# Designing a nanobody against a PASTA domain-containing protein

The target is a PASTA domain-containing protein from an Erysipelotrichaceae bacterium.

Target sequence, possibly a single domain: MPYISKKRATEYGYDNPNLQTIQVPDKYPITDAKRWLKENGYLYKNHRKTTNYNRFIQNDVIRGAQYYSKTLPNGIILTFQKF

Starting nanobody, numbered sequentially rather than by an antibody scheme: QVQLQESGGGLVAAGGSLRLSCAASGNDSVLGIMGWYRQAPGKERELVASINLVGRTKYADSVKGRFTISRDNAKNTVYLAMASLKPEDTAVYYCAAVDFPRARFGRIRASDYQYWGQGTQVTVSS

Predicted structure:
């Protein structure tokens, strides 16, 4: 997974907070999750299955960022980086 | 309940520039898509531009190269920078947004937007 420094992320104009990961509960078929992600402009081609989720990386890891997550009513978890 | 407030409209000469802003306030929803629509008198409301949570954009063909949409996720604000304005750009411009994620399959249509602003008038004089 690519890393980037806080300084470089700022110079490149990365969003802050920056959406780093989308986790979709594995109860949703993977083909539906990928189709939705593709049609809405999110990265979708590579995922990693975890215990209860399919995890889709959206951005570089920012070194030293503060991470937080929000769980939506449908169970999707969004993980943000604040730098 | 999300509230959208537009600003930045007005009267401008052809060839001029304006920057529209739309601030979202209200509940703790995550807005997955924010965008701008416009409606001229006697015409249907049309998409101008939209932007998702990671900065990916869509533009109407009529505005490509002249308008730029951006968003500031820290301020929950979306912007539309309008340059090289033409009389044809005269319309009421509406901010619109939809919660992330949408549960439906397929493309997000105008009818799928959950929140709309009151609109701001842009008038481009000849």
């Amino acid at each position: 997974m690519p890393y980037i420094s806080k300084k470089r992320a700022t110079e490149y104009g990365y969003d802050n907070p920056n959406l780093q990961t989308i986790q979709v509960p594995d109860k949703y078929p993977i083909t539906d999750a990928k189709r939705w992600l593709k049609e809405n402009g999110y990265l979708y081609k590579n995922h990693r299955k975890t215990t209860n989720y399919n995890r889709f990386i959206q951005n570089d890891v920012i070194r030293g960022a503060q991470y937080y997550s929000k769980t939506l009513p449908n169970g999707i978890i969004l993980t943000f980086q604040k730098f | 309940q999300v509230q959208l407030q537009e600003s930045g409209g007005g009267l401008v000469a052809a060839g001029g520039s304006l920057r529209l802003s739309c601030a979202a306030s209200g509940n703790d929803s995550v807005l997955g898509i924010m965008g701008w629509y416009r409606q001229a008198p006697g015409k249907e409301r049309e998409l101008v531009a939209s932007i998702n949570l990671v900065g990916r954009t869509k533009y109407a063909d009529s505005v490509k190269g002249r308008f730029t949409i951006s968003r500031d996720n820290a301020k929950n604000t979306v912007y539309l920078a309008m340059a090289s304005l033409k009389p044809e750009d005269t319309a009421v411009y509406y901010c619109a947004a939809v919660d992330f994620p949408r549960a439906r399959f397929g493309r997000i249509r105008a009818s799928d937007y959950q929140y709309w602003g009151q609109g701001t008038q842009v008038t481009v004089s000849s």

All structures, and all gains or losses in binding, are computed rather than measured.

## CDR3 beside target Glu39

The first variant changes binder Gly106 to Asn and Ile108 to Gln, and it outperforms the starting design in silico. Gly106 offers only a backbone hydrogen bond to target Glu39. Asn106 bonds to the backbone of target Lys38 and Glu39 and rests against Glu39, while Gln108 gives up the isoleucine's faint contact with target Asn40. Binder Phe105 now engages that asparagine, although binder Gly32, Asn52 and Pro101 lose contacts. A closer polar fit to the target helix may explain the gain. With both changes kept, this becomes the reference, the best design so far and the basis for further changes.

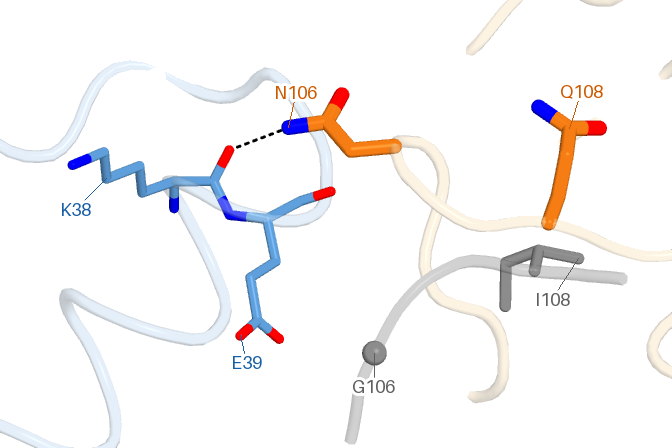
Gly106 to Asn and Ile108 to Gln near target Lys38 and Glu39, with the old binder overlaid on the new pose (old side chains gray, new orange, target blue). The close-ups each come from a single predicted structure, whose polar contacts are dashed; some don't hold up in repeat predictions, and the text doesn't count them.

Changing binder Arg107 to His reduces predicted binding. Arginine forms a salt bridge with target Glu39, whereas histidine makes no lasting contact, probably because it is shorter and mostly uncharged. Arg107 stays.

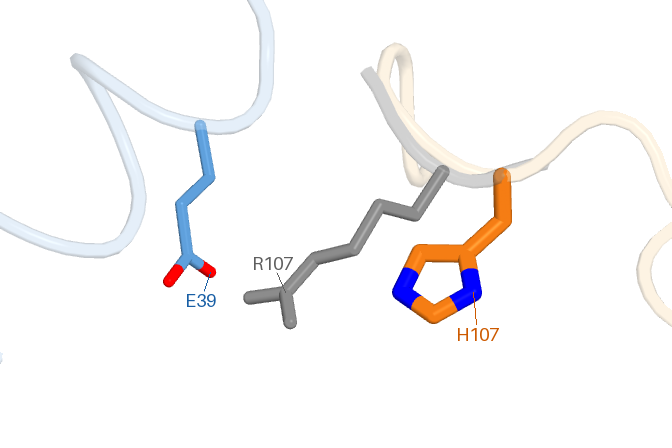
Arg107 to His beside target Glu39.

## The loops around target Trp36 and Tyr42

With Asn52 to Leu in CDR2 and Pro101 to Ile in CDR3, the binder underperforms the reference in silico. Leu52 still lies against target Tyr42 but cannot reproduce the asparagine's hydrogen bond to the backbone of target Asn40. Ile101 trades the proline's packing and backbone bond with target Trp36 for contacts with target Leu72, Pro73 and Asn74. Either lost bond could matter, and neither change is kept.

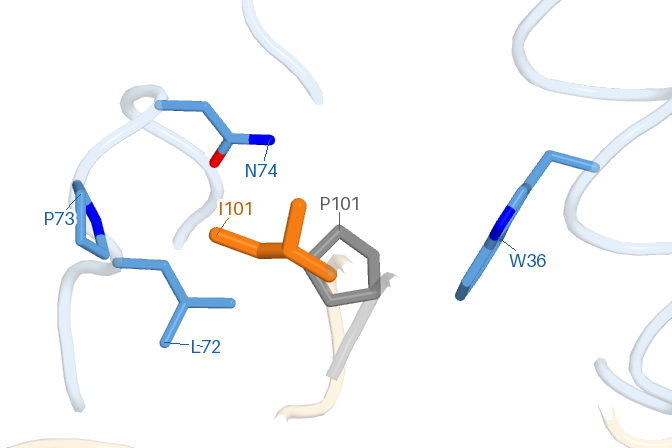
Pro101 to Ile among target Trp36, Leu72, Pro73 and Asn74.

The next variant combines binder Phe100 to Leu, Pro101 to Ala and Arg107 to Tyr, and predicted binding is reduced. Leu100 retains most of the phenylalanine's hydrophobic partners but misses target Ile76, and Ala101 meets target Leu72 instead of Trp36. Tyr107 bonds to target Asn40, but the salt bridge is gone, as are some hydrogen bonds from binder Phe105 and Asn106. Given the histidine result, losing Arg107 probably contributes. The reference stands.

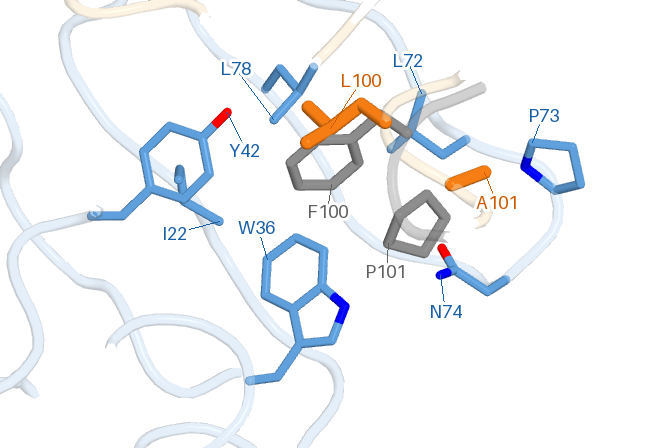
Phe100 to Leu and Pro101 to Ala near target Trp36, Tyr42, Leu72 and Leu78.

Binder Gly32 to Ile, together with Arg56 to His, greatly reduces predicted binding and is set aside. In the reference, Gly32 grazes target Tyr42 and Arg56 bonds to the backbone of target Gly41. Isoleucine might crowd the site, or histidine fall short of the backbone, but the variant has no reliable pose to inspect.

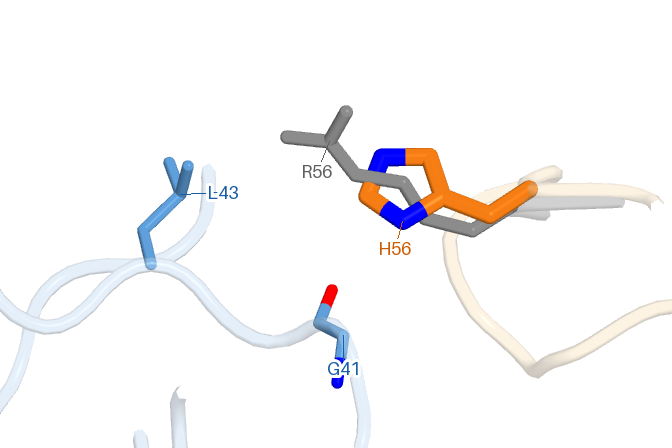
Arg56 to His near target Gly41 and Leu43.

Changing binder Arg56 to Thr, Phe100 to Trp and Pro101 to Leu leaves predicted binding essentially unchanged. The nanobody sits differently, however. Trp100 lies against target Tyr28, Trp36, Asn74 and Ile76, while Thr56 and Leu101 make only glancing contacts where their predecessors formed hydrogen bonds. The tie therefore says little about how these residues would suit the original pose. The reference is retained.

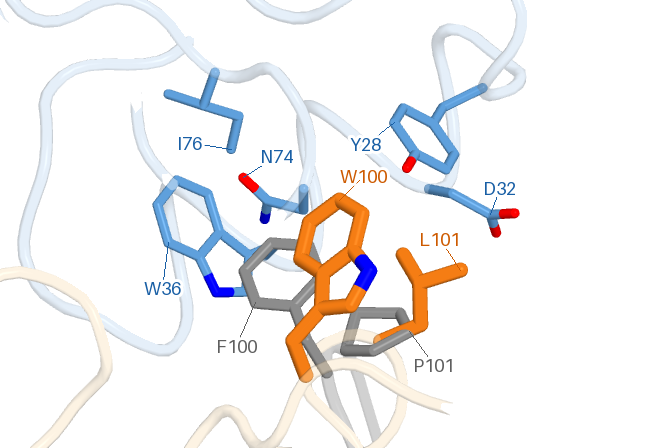
Phe100 to Trp and Pro101 to Leu near target Tyr28, Asp32 and Trp36, with the old binder overlaid on the new pose.

A binder carrying Phe100 to Met, Ala103 to Val and Arg107 to Leu underperforms by a wide margin in silico and is dropped. It cannot be placed with confidence. The changes remove an aromatic ring and the charge that pairs with target Glu39, and add bulk where Ala103 bonds through its backbone to target Asn40. Their effects cannot be separated.

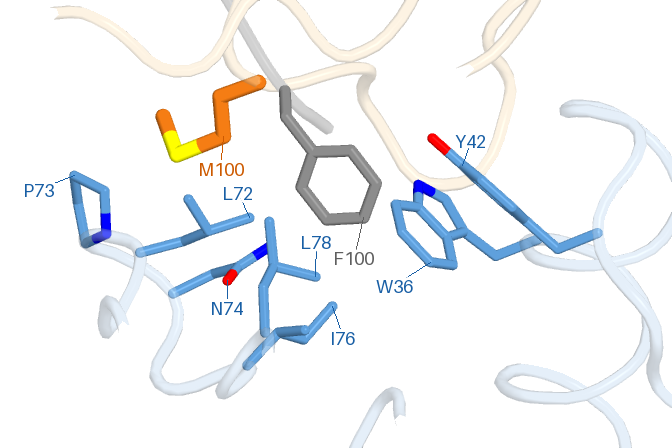
Phe100 to Met among target Trp36, Tyr42, Leu72, Ile76 and Leu78.

Binder Phe100 to Val, made alone, improves predicted binding. Valine keeps contact with target Trp36, Leu72 and Leu78 but no longer reaches Tyr42 or Ile76. Binder Pro101 shifts from target Trp36 to Leu72 and Asn74, binder Arg104 meets Trp36, and binder Asn52 and Leu53 leave target Tyr42. The smaller side chain may let CDR3 settle more comfortably, though the contacts give no clear explanation. Val100 enters the reference.

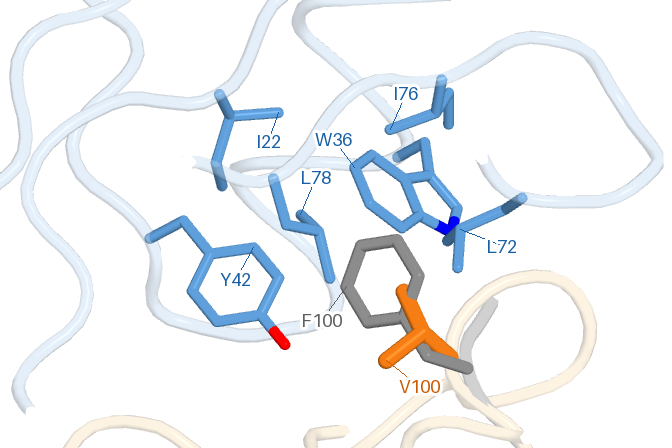
Phe100 to Val among target Trp36, Tyr42, Leu72, Ile76 and Leu78.

## CDR3 along the target helix, and CDR1

When the binder takes Arg102 to Ser, Ala103 to Gly and Asn106 to Pro, predicted binding falls sharply. No dependable pose emerges. Arg102 has no stable target partner in the reference, but Ala103 and Asn106 bond through their backbones to target Asn40 and Glu39, respectively. Glycine adds flexibility and proline lacks a backbone NH, so either could upset this arrangement. The changes are discarded.

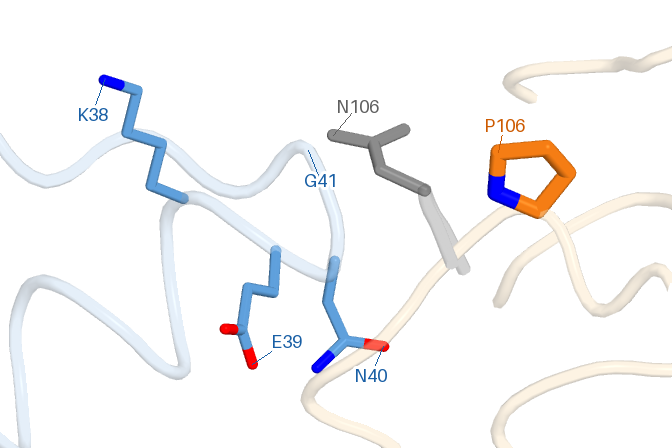
Asn106 to Pro near target Lys38, Glu39 and Asn40, with the variant overlaid on the reference pose.

Pairing binder Asp28 to His with Val100 to Phe strongly reduces predicted binding, so the reference holds. Phe100 regains target Tyr42 and Ile76, while binder Pro101 and Arg104 lose their recent packing gains. Neither residue at position 28 steadily contacts the target. Because the drop exceeds the earlier gain from valine, His28 probably contributes, for reasons the contacts do not reveal.

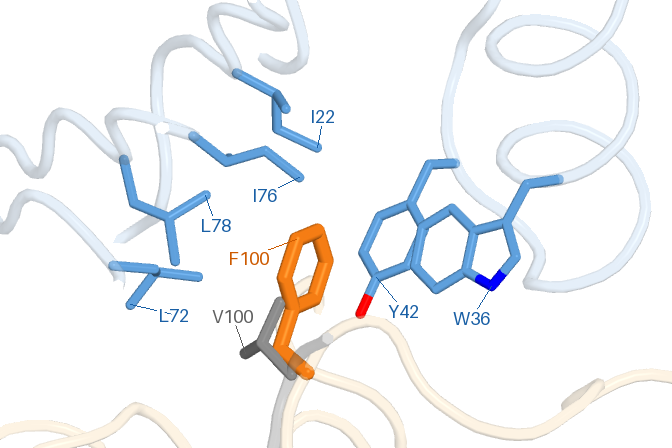
Val100 to Phe among target Trp36, Tyr42, Leu72, Ile76 and Leu78.

The binder with Ala103 to Gly, Asn106 to Pro and Arg107 to Asn greatly underperforms in silico and is not kept. Its pose is uncertain. It repeats the glycine and proline changes and also removes the salt-bridging arginine, so a disturbed fit around target Glu39 and Asn40 is a plausible cause.

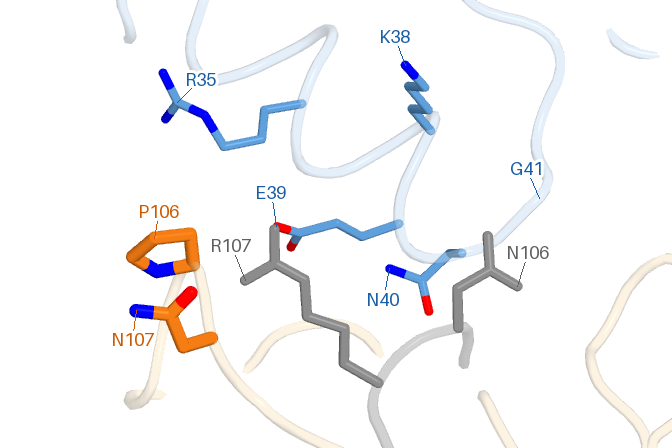
Asn106 to Pro and Arg107 to Asn near target Lys38, Glu39 and Asn40, overlaid on the reference pose.

## CDR2 near target Gly41

Changing binder Asn52 to Gln and Leu53 to Phe lowers predicted binding substantially. In the reference, Asn52 bonds to the backbone of target Asn40 and Leu53 touches target Phe80. Both replacements are chemically similar but larger, which suggests limited room, although no trustworthy pose confirms this. Both original residues stay.

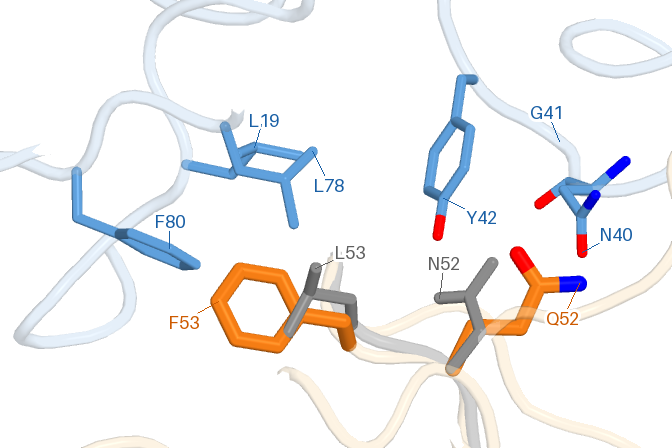
Asn52 to Gln and Leu53 to Phe near target Asn40, Tyr42 and Phe80, overlaid on the reference pose.

With binder Arg56 to Asp alone, predicted binding is greatly reduced, and the complex cannot be modelled confidently. Arginine lies against target Gly41 and bonds to its backbone. Aspartate is short, negative and unable to donate a side-chain hydrogen bond to a carbonyl, which may explain the loss. Arg56 remains.

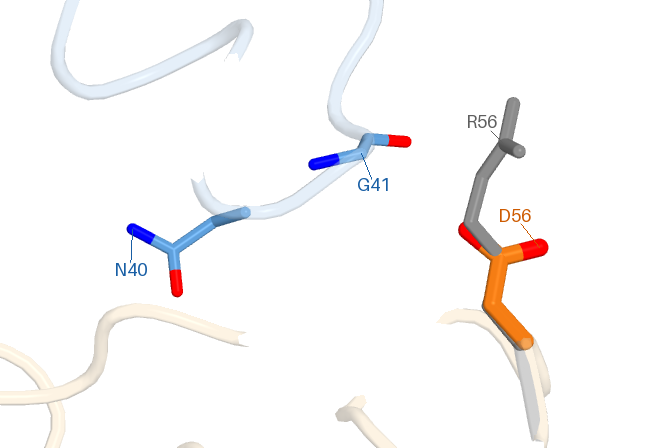
Arg56 to Asp near target Asn40 and Gly41, overlaid on the reference pose.

## The loops facing the target strands and helix

Binder Val30 to Ile plus Pro101 to Phe underperforms heavily in silico and is not adopted. In the reference, Val30 contacts target Lys70, Leu72 and Leu78, and Pro101 contacts target Leu72 and Asn74. Enlarging two neighbours of the same leucine may overcrowd it, but the variant yields no convincing pose.

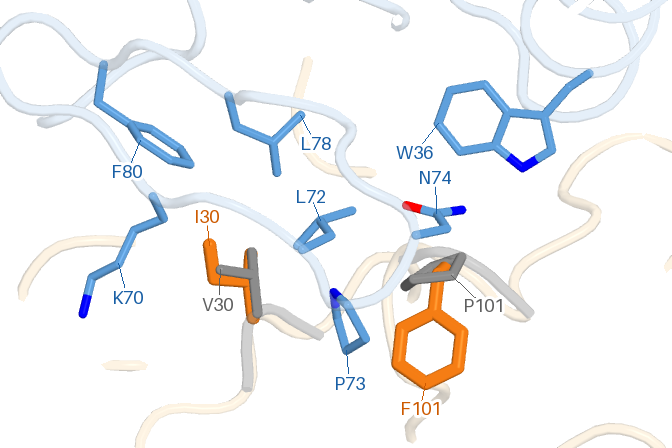
Val30 to Ile and Pro101 to Phe near target Lys70, Leu72, Asn74 and Leu78.

Changing binder Asp99 to Pro, Val100 to Phe and Pro101 to Gln improves predicted binding. Phe100 adds target Ile22, Tyr42 and Ile76 to the valine's partners, and Gln101 rests on target Pro73 and Asn74. Binder Ala103 and Asn106 gain hydrogen bonds to the target helix, while binder Arg104 and Phe105 lose contacts there. Pro99, like the aspartate, has no steady target contact but may reshape the loop. The preferred size at position 100 thus seems to depend on its neighbours. All three changes join the reference.

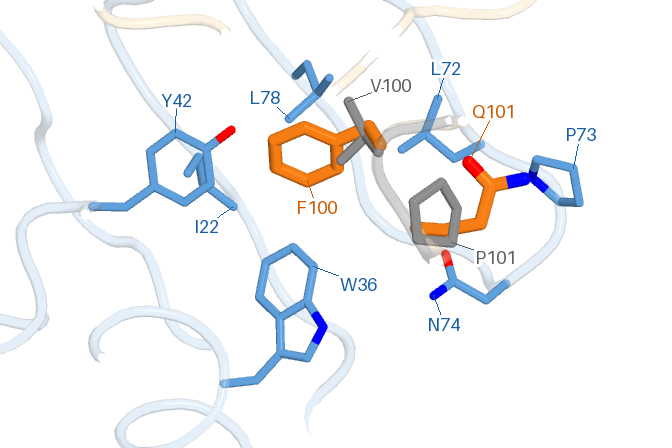
Val100 to Phe and Pro101 to Gln near target Ile22, Trp36, Tyr42, Pro73 and Asn74.

Combining binder Gly32 to Glu, Asn52 to Leu and Phe100 to Trp causes a large loss of predicted binding. No pose is well supported. Possible causes include a charge beside target Tyr42, the missing side-chain bond to target Asn40, and a ring too large for the site Phe100 occupies. The reference stays as it is.

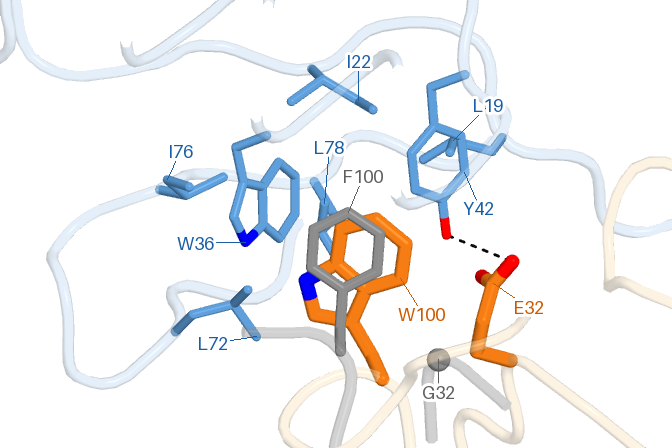
Phe100 to Trp and Gly32 to Glu near target Ile22, Trp36, Tyr42 and Leu78.

With Phe100 to Tyr and Gln101 to Glu, the binder far underperforms the reference in silico, and its placement is unresolved. Tyrosine would bring a hydroxyl into a largely hydrophobic patch, and glutamate a charge against target Pro73 and Asn74. Either group could be costly to remove from water. Neither change is kept.

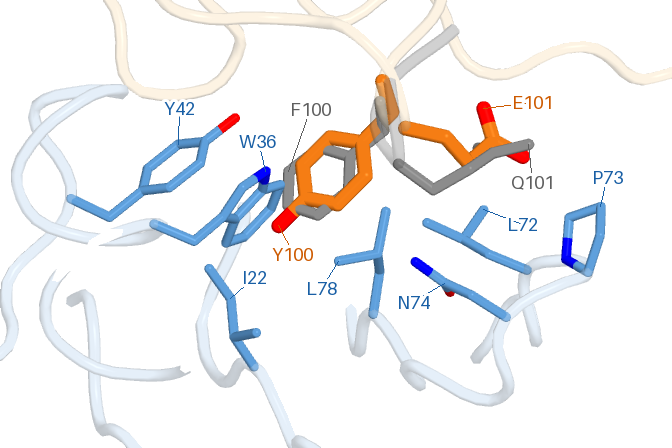
Phe100 to Tyr and Gln101 to Glu near target Trp36, Tyr42, Pro73 and Asn74.

Binder Val98 to Gln with Asn106 to Lys outperforms the reference in silico, and both changes are kept. Position 98 has no persistent target contact before or after. Lys106 preserves the packing and backbone-to-backbone bond with target Glu39 but loses the asparagine's additional bond. Binder Asn52 gains contact with target Tyr42 and binder Gln101 with target Leu72, while binder Arg104 loses a bond to target Asn40. A positive charge near the glutamate may help, but no new salt bridge appears, so the cause remains open.

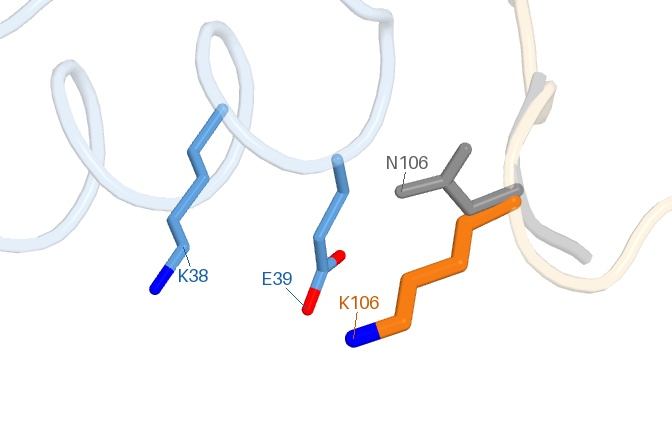
Asn106 to Lys beside target Lys38 and Glu39.

## The whole interface

This last variant is the best overall and far outperforms the starting nanobody in silico. It carries Val98 to Gln, Asp99 to Pro, Pro101 to Gln, Gly106 to Lys and Ile108 to Gln, all in CDR3, and its interface is predicted with confidence.

Final sequence: QVQLQESGGGLVAAGGSLRLSCAASGNDSVLGIMGWYRQAPGKERELVASINLVGRTKYADSVKGRFTISRDNAKNTVYLAMASLKPEDTAVYYCAAQPFQRARFKRQRASDYQYWGQGTQVTVSS

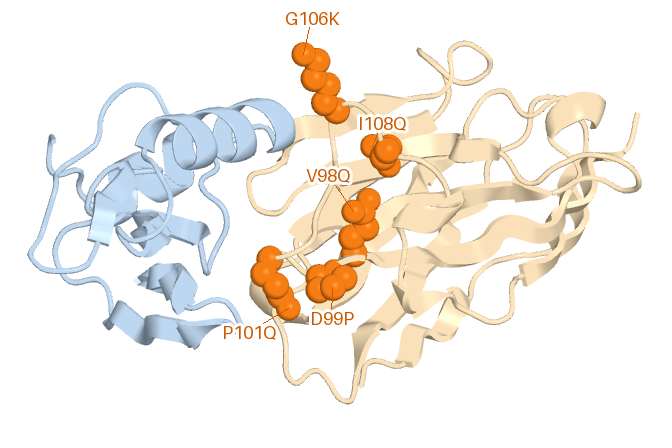
The final complex, with the target pale blue, the binder pale orange and side chains that differ from the start as orange spheres.

The predictions favor a hydrophobic residue at binder position 100, against target Trp36, Leu72 and Leu78. Valine is preferred between Asp99 and Pro101, but phenylalanine flanked by Pro99 and Gln101 does better still. Binder Val30, Leu53 and Val54 extend the nonpolar contact, together reaching target Leu19, Tyr42, Leu78 and Phe80.

Around target Glu39, Asn40 and Gly41, the predictions favor polar contacts: backbone bonds from binder Ala103, Phe105 and position 106, where lysine or asparagine serves, and a short amide at position 52. They also favor keeping binder Arg56 and Arg107, each supported by a single change, although Arg107 is not among the final model's steady contacts.

The clearest things to avoid are Asp56 and His107 in the binder. Predicted binding also suffers with Gly103 plus Pro106, Tyr100 plus Glu101, or bulkier residues at positions 30, 32, 52 and 53, though these warnings rest on combined changes.